The target is a HalOD1 output domain-containing protein from Halorussus, possibly just one domain of it: MNNGRATGGGGVDWEFEVVGERPSETVVHAVSEVHECEPVELPPLNDALDPDALDDLFGETVGGQSRHGGHLVFEYADCLVTVLGGEKIRIEETD

The starting binder is a nanobody (VHH): DVQLQASGGGSVQAGGSLRLSCVASQNLSSNVLMGWYRQVPGSQRERVALIAGGSTGYAGSVEGRFTISRDNAKNSIYLQMNNLKPEDSAVYYCRADHRGGYWGQGTQVTVSS

The target site has a helical stretch where acidic D47, D52 and D56 lie among nonpolar A48, A53, L57 and F58, with L49 and D50 in a connecting loop. It also includes a strand running from H71 to E75. The binder meets the strand mainly with CDR1, the nonpolar patch with CDR2, and target A48, L49 and E75 with CDR3, while its framework residues Y37 and R47 engage the aspartates. Numbering is sequential along each chain and follows no antibody scheme.

All structures and outcomes here are computed predictions, and no binding has been measured. Each mutant is made from, and compared with, the best design so far, called the reference. Swaps are always in the binder.

What does N31G+L50D do to the starting design? By the model, this mutant is much less likely to bind. In the reference, N31 of CDR1 hydrogen-bonds to target H71 and pairs backbones with V73, while L50 of CDR2 rests on target A53 and L57. The mutant cannot be placed reliably, but glycine may loosen the loop, and aspartate would bring charge to a nonpolar patch.

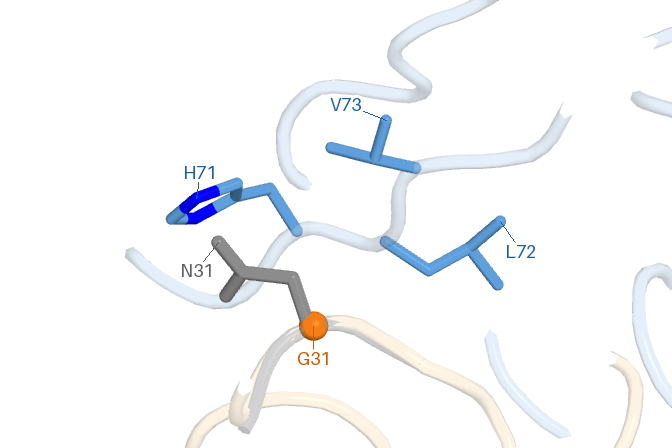
N31G is shown beside target H71, L72 and V73, with the old side chain in gray, the new residue in orange and the target's residues in blue. Dashes in these pictures mark polar contacts in a single prediction; the text counts only contacts that most of the models share.

How does N31R+S55D+R95W fare? It is predicted to be strongly deleterious. Besides changing the strand contact at 31, it replaces S55 of CDR2, which lies against target L57 and F58, and R95 of CDR3, which only grazes target L49 and D50. No dependable pose emerges, though an acid beside those hydrophobic residues is one plausible cost.

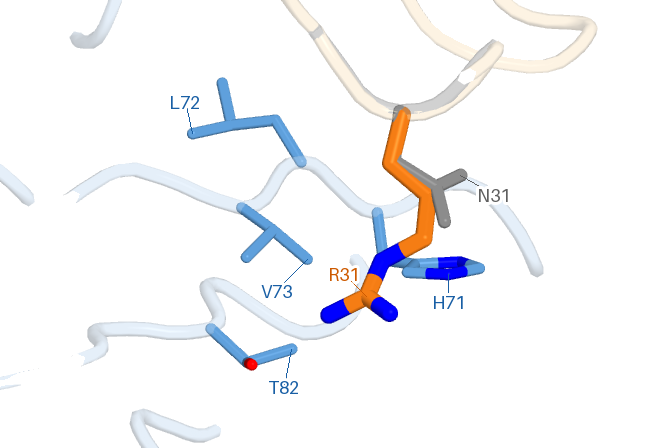
N31R is shown with target H71, L72, V73 and T82.

What follows from L33G+S55A+D97E? Binding becomes far less likely, by the model. In the reference, L33 of CDR1 touches target A53 and L72, binder S55 meets the nonpolar patch, and D97 of CDR3 leans on target L49. Removing the binder's leucine could leave a hollow between helix and strand, but the mutant's placement is uncertain and no swap is isolated.

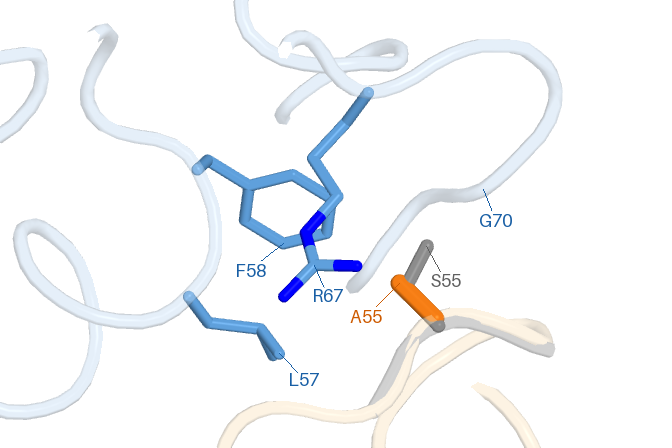
S55A appears among target L57, F58, R67 and G70.

And A52Q+S55W, both in CDR2? The predicted effect is strongly deleterious. These small binder residues fit against the target, A52 at L72 and S55 at L57 and F58. Larger side chains may crowd the surface, although there is no trustworthy pose to confirm it.

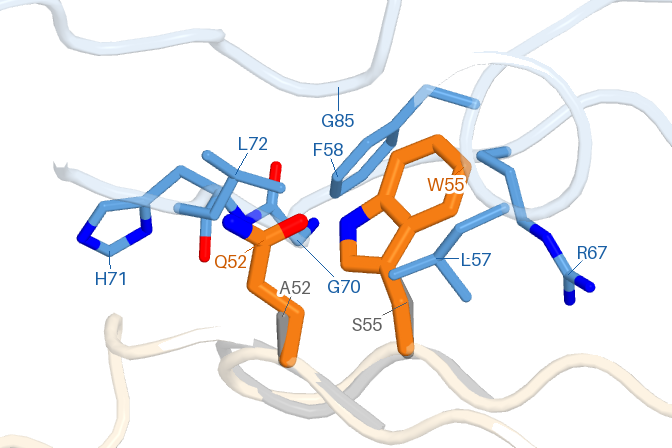
S55W and A52Q are drawn near target L57, F58, H71 and L72.

What happens when CDR3 receives R95D+D97S+R99H? The model finds the mutant much less likely to bind. The reference's R99 forms a salt bridge with target E75, which a mostly uncharged histidine would struggle to keep. The other swaps shorten the side chain facing target L49 and put an acid near target D50. Any of these could matter, as the binding geometry is unresolved.

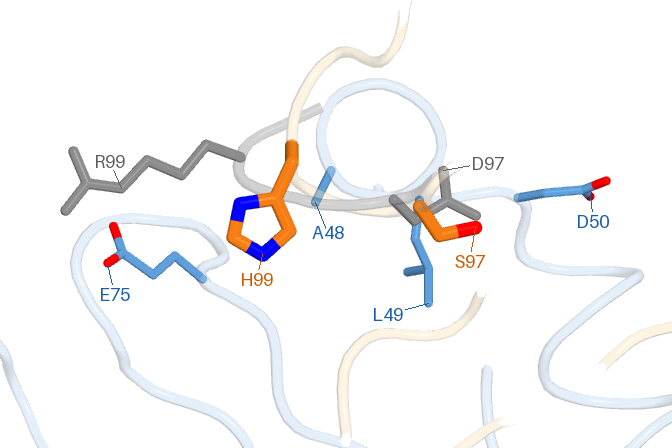
D97S and R99H are shown with target A48, L49, D50 and E75.

How does N31F+G57N compare? This pair is predicted to be beneficial. Binder F31 gives up the hydrogen bond to target H71, but still lies along H71, L72 and V73 and keeps the backbone pairing. In CDR2, G57 hardly reaches the target, whereas N57 rests against target D56 and L57 and hydrogen-bonds to the D56 backbone. That added grip may explain the gain, though the aromatic ring could also contribute. This mutant becomes the reference.

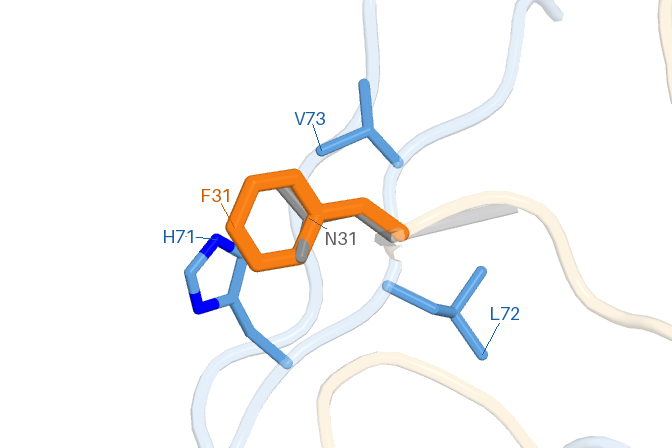
N31F is drawn beside target H71, L72 and V73.

What is the effect of S55I+D97E? It is predicted to be about neutral, so the reference stays. Binder S55, which now touches target F58 and hydrogen-bonds to the G69 backbone, gives way to an isoleucine covering L57 and F58. Binder E97 keeps the contact with target L49 and bonds to the D50 backbone, but brings like charges together. Meanwhile, binder Y37 loses its hydrogen bond to target D50, and binder R47 its salt bridge to target D52. Gains and losses may cancel.

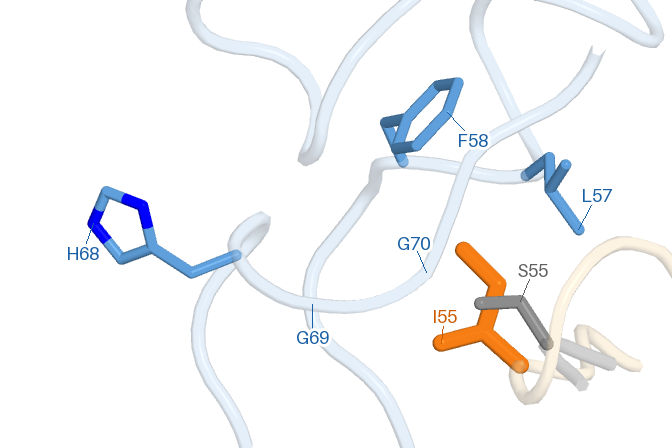
S55I is shown with target L57, F58 and H68 to G70.

Where does L50E+G100A lead? By the model, it leaves the nanobody far less likely to bind. Glutamate would put a charge where binder L50 covers target A53 and L57, as aspartate would have earlier. In CDR3, G100 pairs backbones with target A48, perhaps in a shape that suits glycine. Without a reliable pose, both explanations remain inferences.

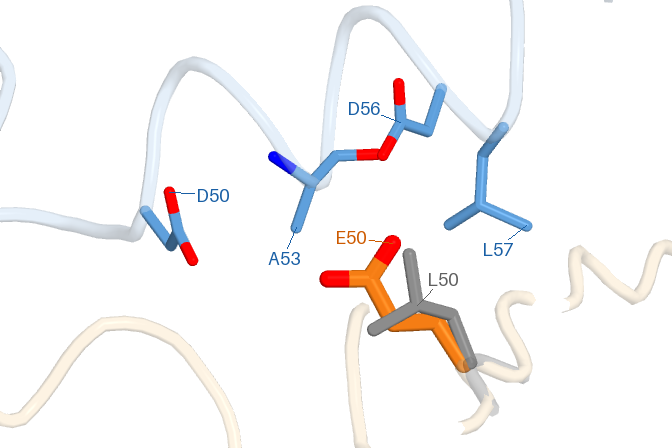
L50E appears beside target D50, A53, D56 and L57.

What about G53Q+D97V? A large deleterious effect is predicted. G53 of CDR2 only brushes target G70 and H71 in the reference, and binder D97 sits against target L49. Glutamine might strain the loop, and valine removes a polar group, but the mutant has no settled placement and the contacts offer no clear cause.

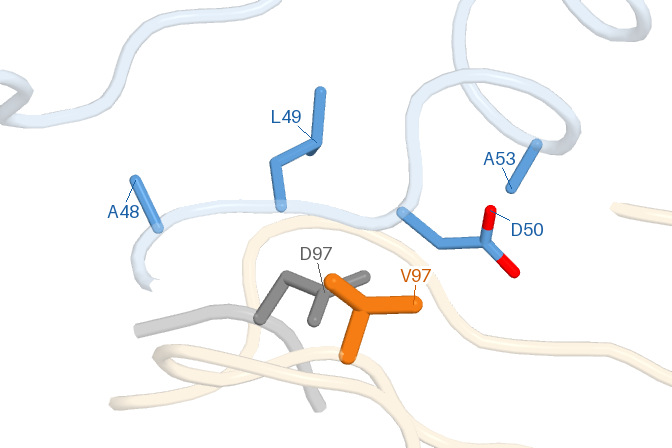
D97V is drawn with target A48, L49, D50 and A53.

How does the model treat L33R+N57R? It rates the mutant much less likely to bind. Binder L33 currently covers target A53 and L57, and binder N57 holds the backbone of target D56. No convincing complex forms. Although arginines might seem suited to an acidic target, the one at 33 would probably face nonpolar surface.

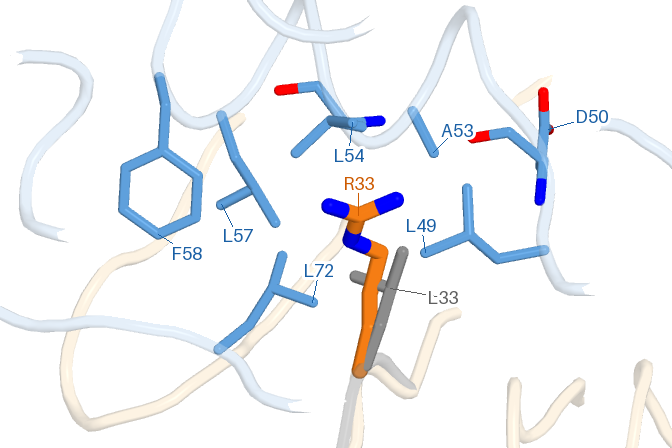
L33R is shown among target D50, A53, L57, F58 and L72.

What comes of F31R+D97E? The pair is predicted to be strongly deleterious. Binder R31 retains the phenylalanine's contacts with target H71, L72 and V73, including the backbone pairing, while E97 again reaches target D50 and its like charge. Since D97E is tolerated alongside S55I, suspicion falls on the arginine, but the contacts do not explain so large a drop.

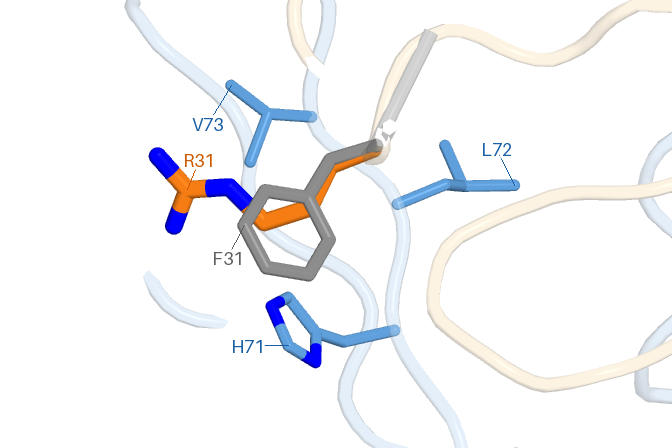
F31R appears next to target H71, L72 and V73.

Does D97E+R99K, which preserves both charges, make a difference? The mutant is less likely to bind, by the model. Binder K99 only skims target A48 and E75, without the arginine's salt bridge. E97 again approaches target D50, and as in S55I+D97E, the bonds from binder Y37 to target D50 and from binder R47 to target D52 disappear. Side-chain length and shape seem to matter as well as charge.

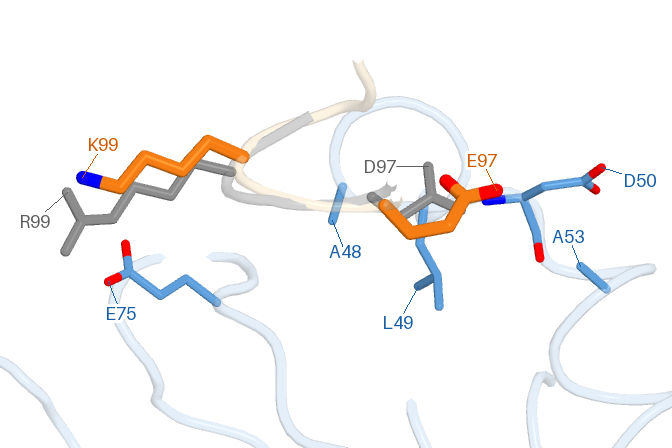
D97E and R99K are drawn with target A48, L49, D50 and E75.

What do the aromatic swaps F31W+R99Y bring? Their predicted effect is strongly deleterious. Binder W31 keeps the strand contacts and also reaches target T82, while Y99 still touches target E75 but cannot form the salt bridge. Losing that charge pair is a plausible cause, though the bulk of tryptophan may share the blame.

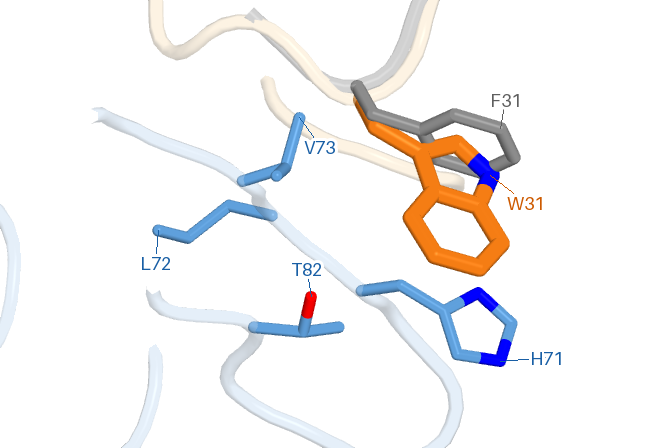
F31W is shown beside target H71, L72, V73 and T82.

And F31K+R95S? By the model, binding is far less likely. Lysine replaces the binder ring lying along target H71 to V73, and serine replaces an arginine with only glancing contact at target L49 and D50. Binder R95 might help shape CDR3, but the pose is too uncertain to tell.

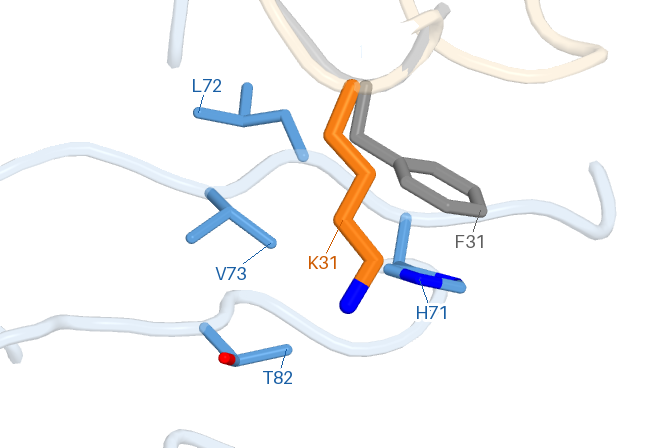
F31K is drawn with target H71, L72, V73 and T82.

How does F31M+L50Y+R95H turn out? It is predicted to be highly deleterious. The strand contact at 31 and the peripheral R95 change again, and a tyrosine must fit where binder L50 meets target A53 and L57. The ring may be too large there, though the model gives no firm placement and the swaps cannot be separated.

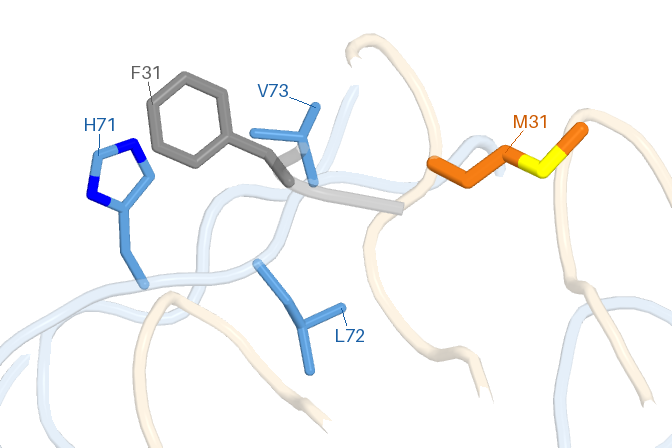
F31M appears beside target H71, L72 and V73.

Where does A52S+D97L+R99K leave the binder? By the model, it is much less likely to bind. In the reference, binder A52 rests on target L72, binder D97 lies against target L49, and binder R99 forms the salt bridge with target E75. Serine would set a hydroxyl beside nonpolar surface, leucine removes a polar group from CDR3, and lysine may again miss the salt bridge, as it does in D97E+R99K. The mutant's position on the target is too doubtful to show which of these matters.

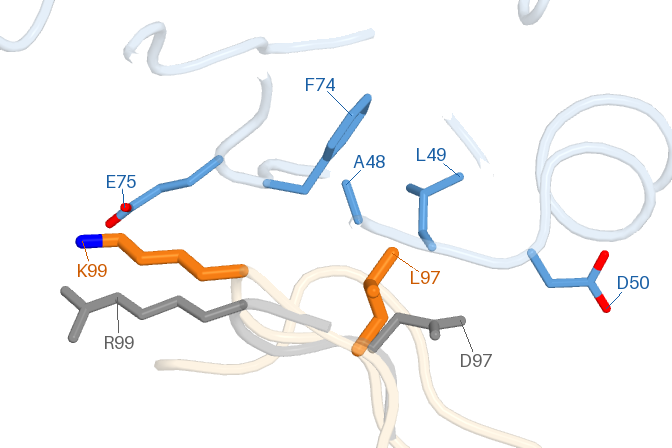
D97L and R99K are shown with target A48, L49, D50, F74 and E75.

What does A52G+S55I+H98Q do? This mutant is more likely to bind, by the model. Binder I55 trades serine's hydrogen bond to target G69 for nonpolar contact across L57 and F58. G52 only brushes target L57 and L72, having lost alanine's packing on L72, and Q98 of CDR3 lightly touches target A48, where histidine had no steady partner.

Other contacts shift too. Binder F31 lets go of target H71 and V73, binder V32 settles onto target L72 and F74, and binder G100 gains a backbone bond to target D47. The smaller residue at 52 may permit this reseating, but no swap can be credited alone. All three are carried into the new reference.

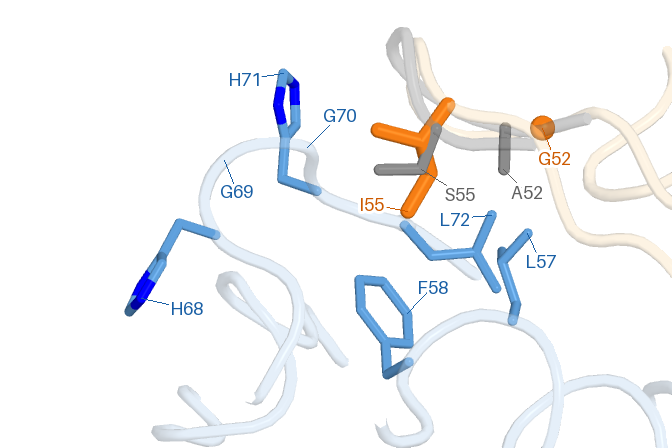
S55I and A52G are shown with target L57, F58 and H68 to L72.

What is the result of L33Y+I55L? The model predicts a strongly deleterious change. Binder Y33 keeps the contact with target A53 and adds L57, binder L55 covers target L57 and F58 as isoleucine does, and binder R47 gains a salt bridge to target D50. These contacts do not account for the loss.

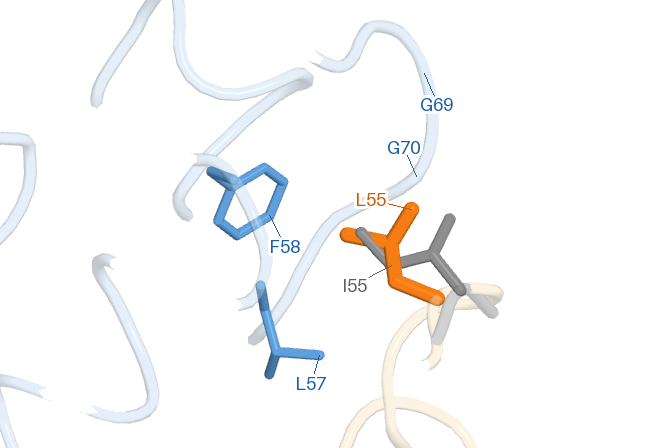
I55L is drawn near target L57, F58, G69 and G70.

The best design overall carries N31F+A52G+S55I+G57N+H98Q. By the model, it is much more likely to bind than the start, and its interface is predicted with moderate confidence.

Its sequence is: DVQLQASGGGSVQAGGSLRLSCVASQNLSSFVLMGWYRQVPGSQRERVALIGGGITNYAGSVEGRFTISRDNAKNSIYLQMNNLKPEDSAVYYCRADQRGGYWGQGTQVTVSS

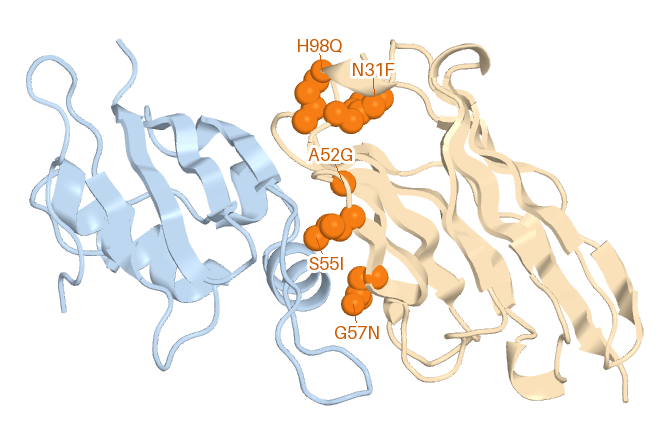
The whole final complex shows the target in pale blue and the binder in pale orange, with side chains that differ from the start as orange spheres.

For this target, the predictions favor a binder with a medium-sized aliphatic center: V32 on target L72 and F74, L33 on target A53, L50 on target A53 and L57, and I55 on target L57 and F58. Around it they favor polar partners: Y37 for target D50, R47 for target D52 and D56, R99 for target E75, and N57 and D97 for the backbones of target D56 and D50. Binder positions 52, 53 and 100 are glycine in the best design, with 53 and 100 each bonding through their backbone to the target's. F31 and Q98 arrive in mutants predicted to be beneficial, though their separate worth is unknown.

Because every mutant combines swaps, the warnings are tentative. The predictions disfavor designs with charge at binder positions 33, 50 or 55, large rings at those same positions, a basic residue at 31, or a replacement for R95 or R99. They also give no reason to lengthen D97 toward the like charge of target D50.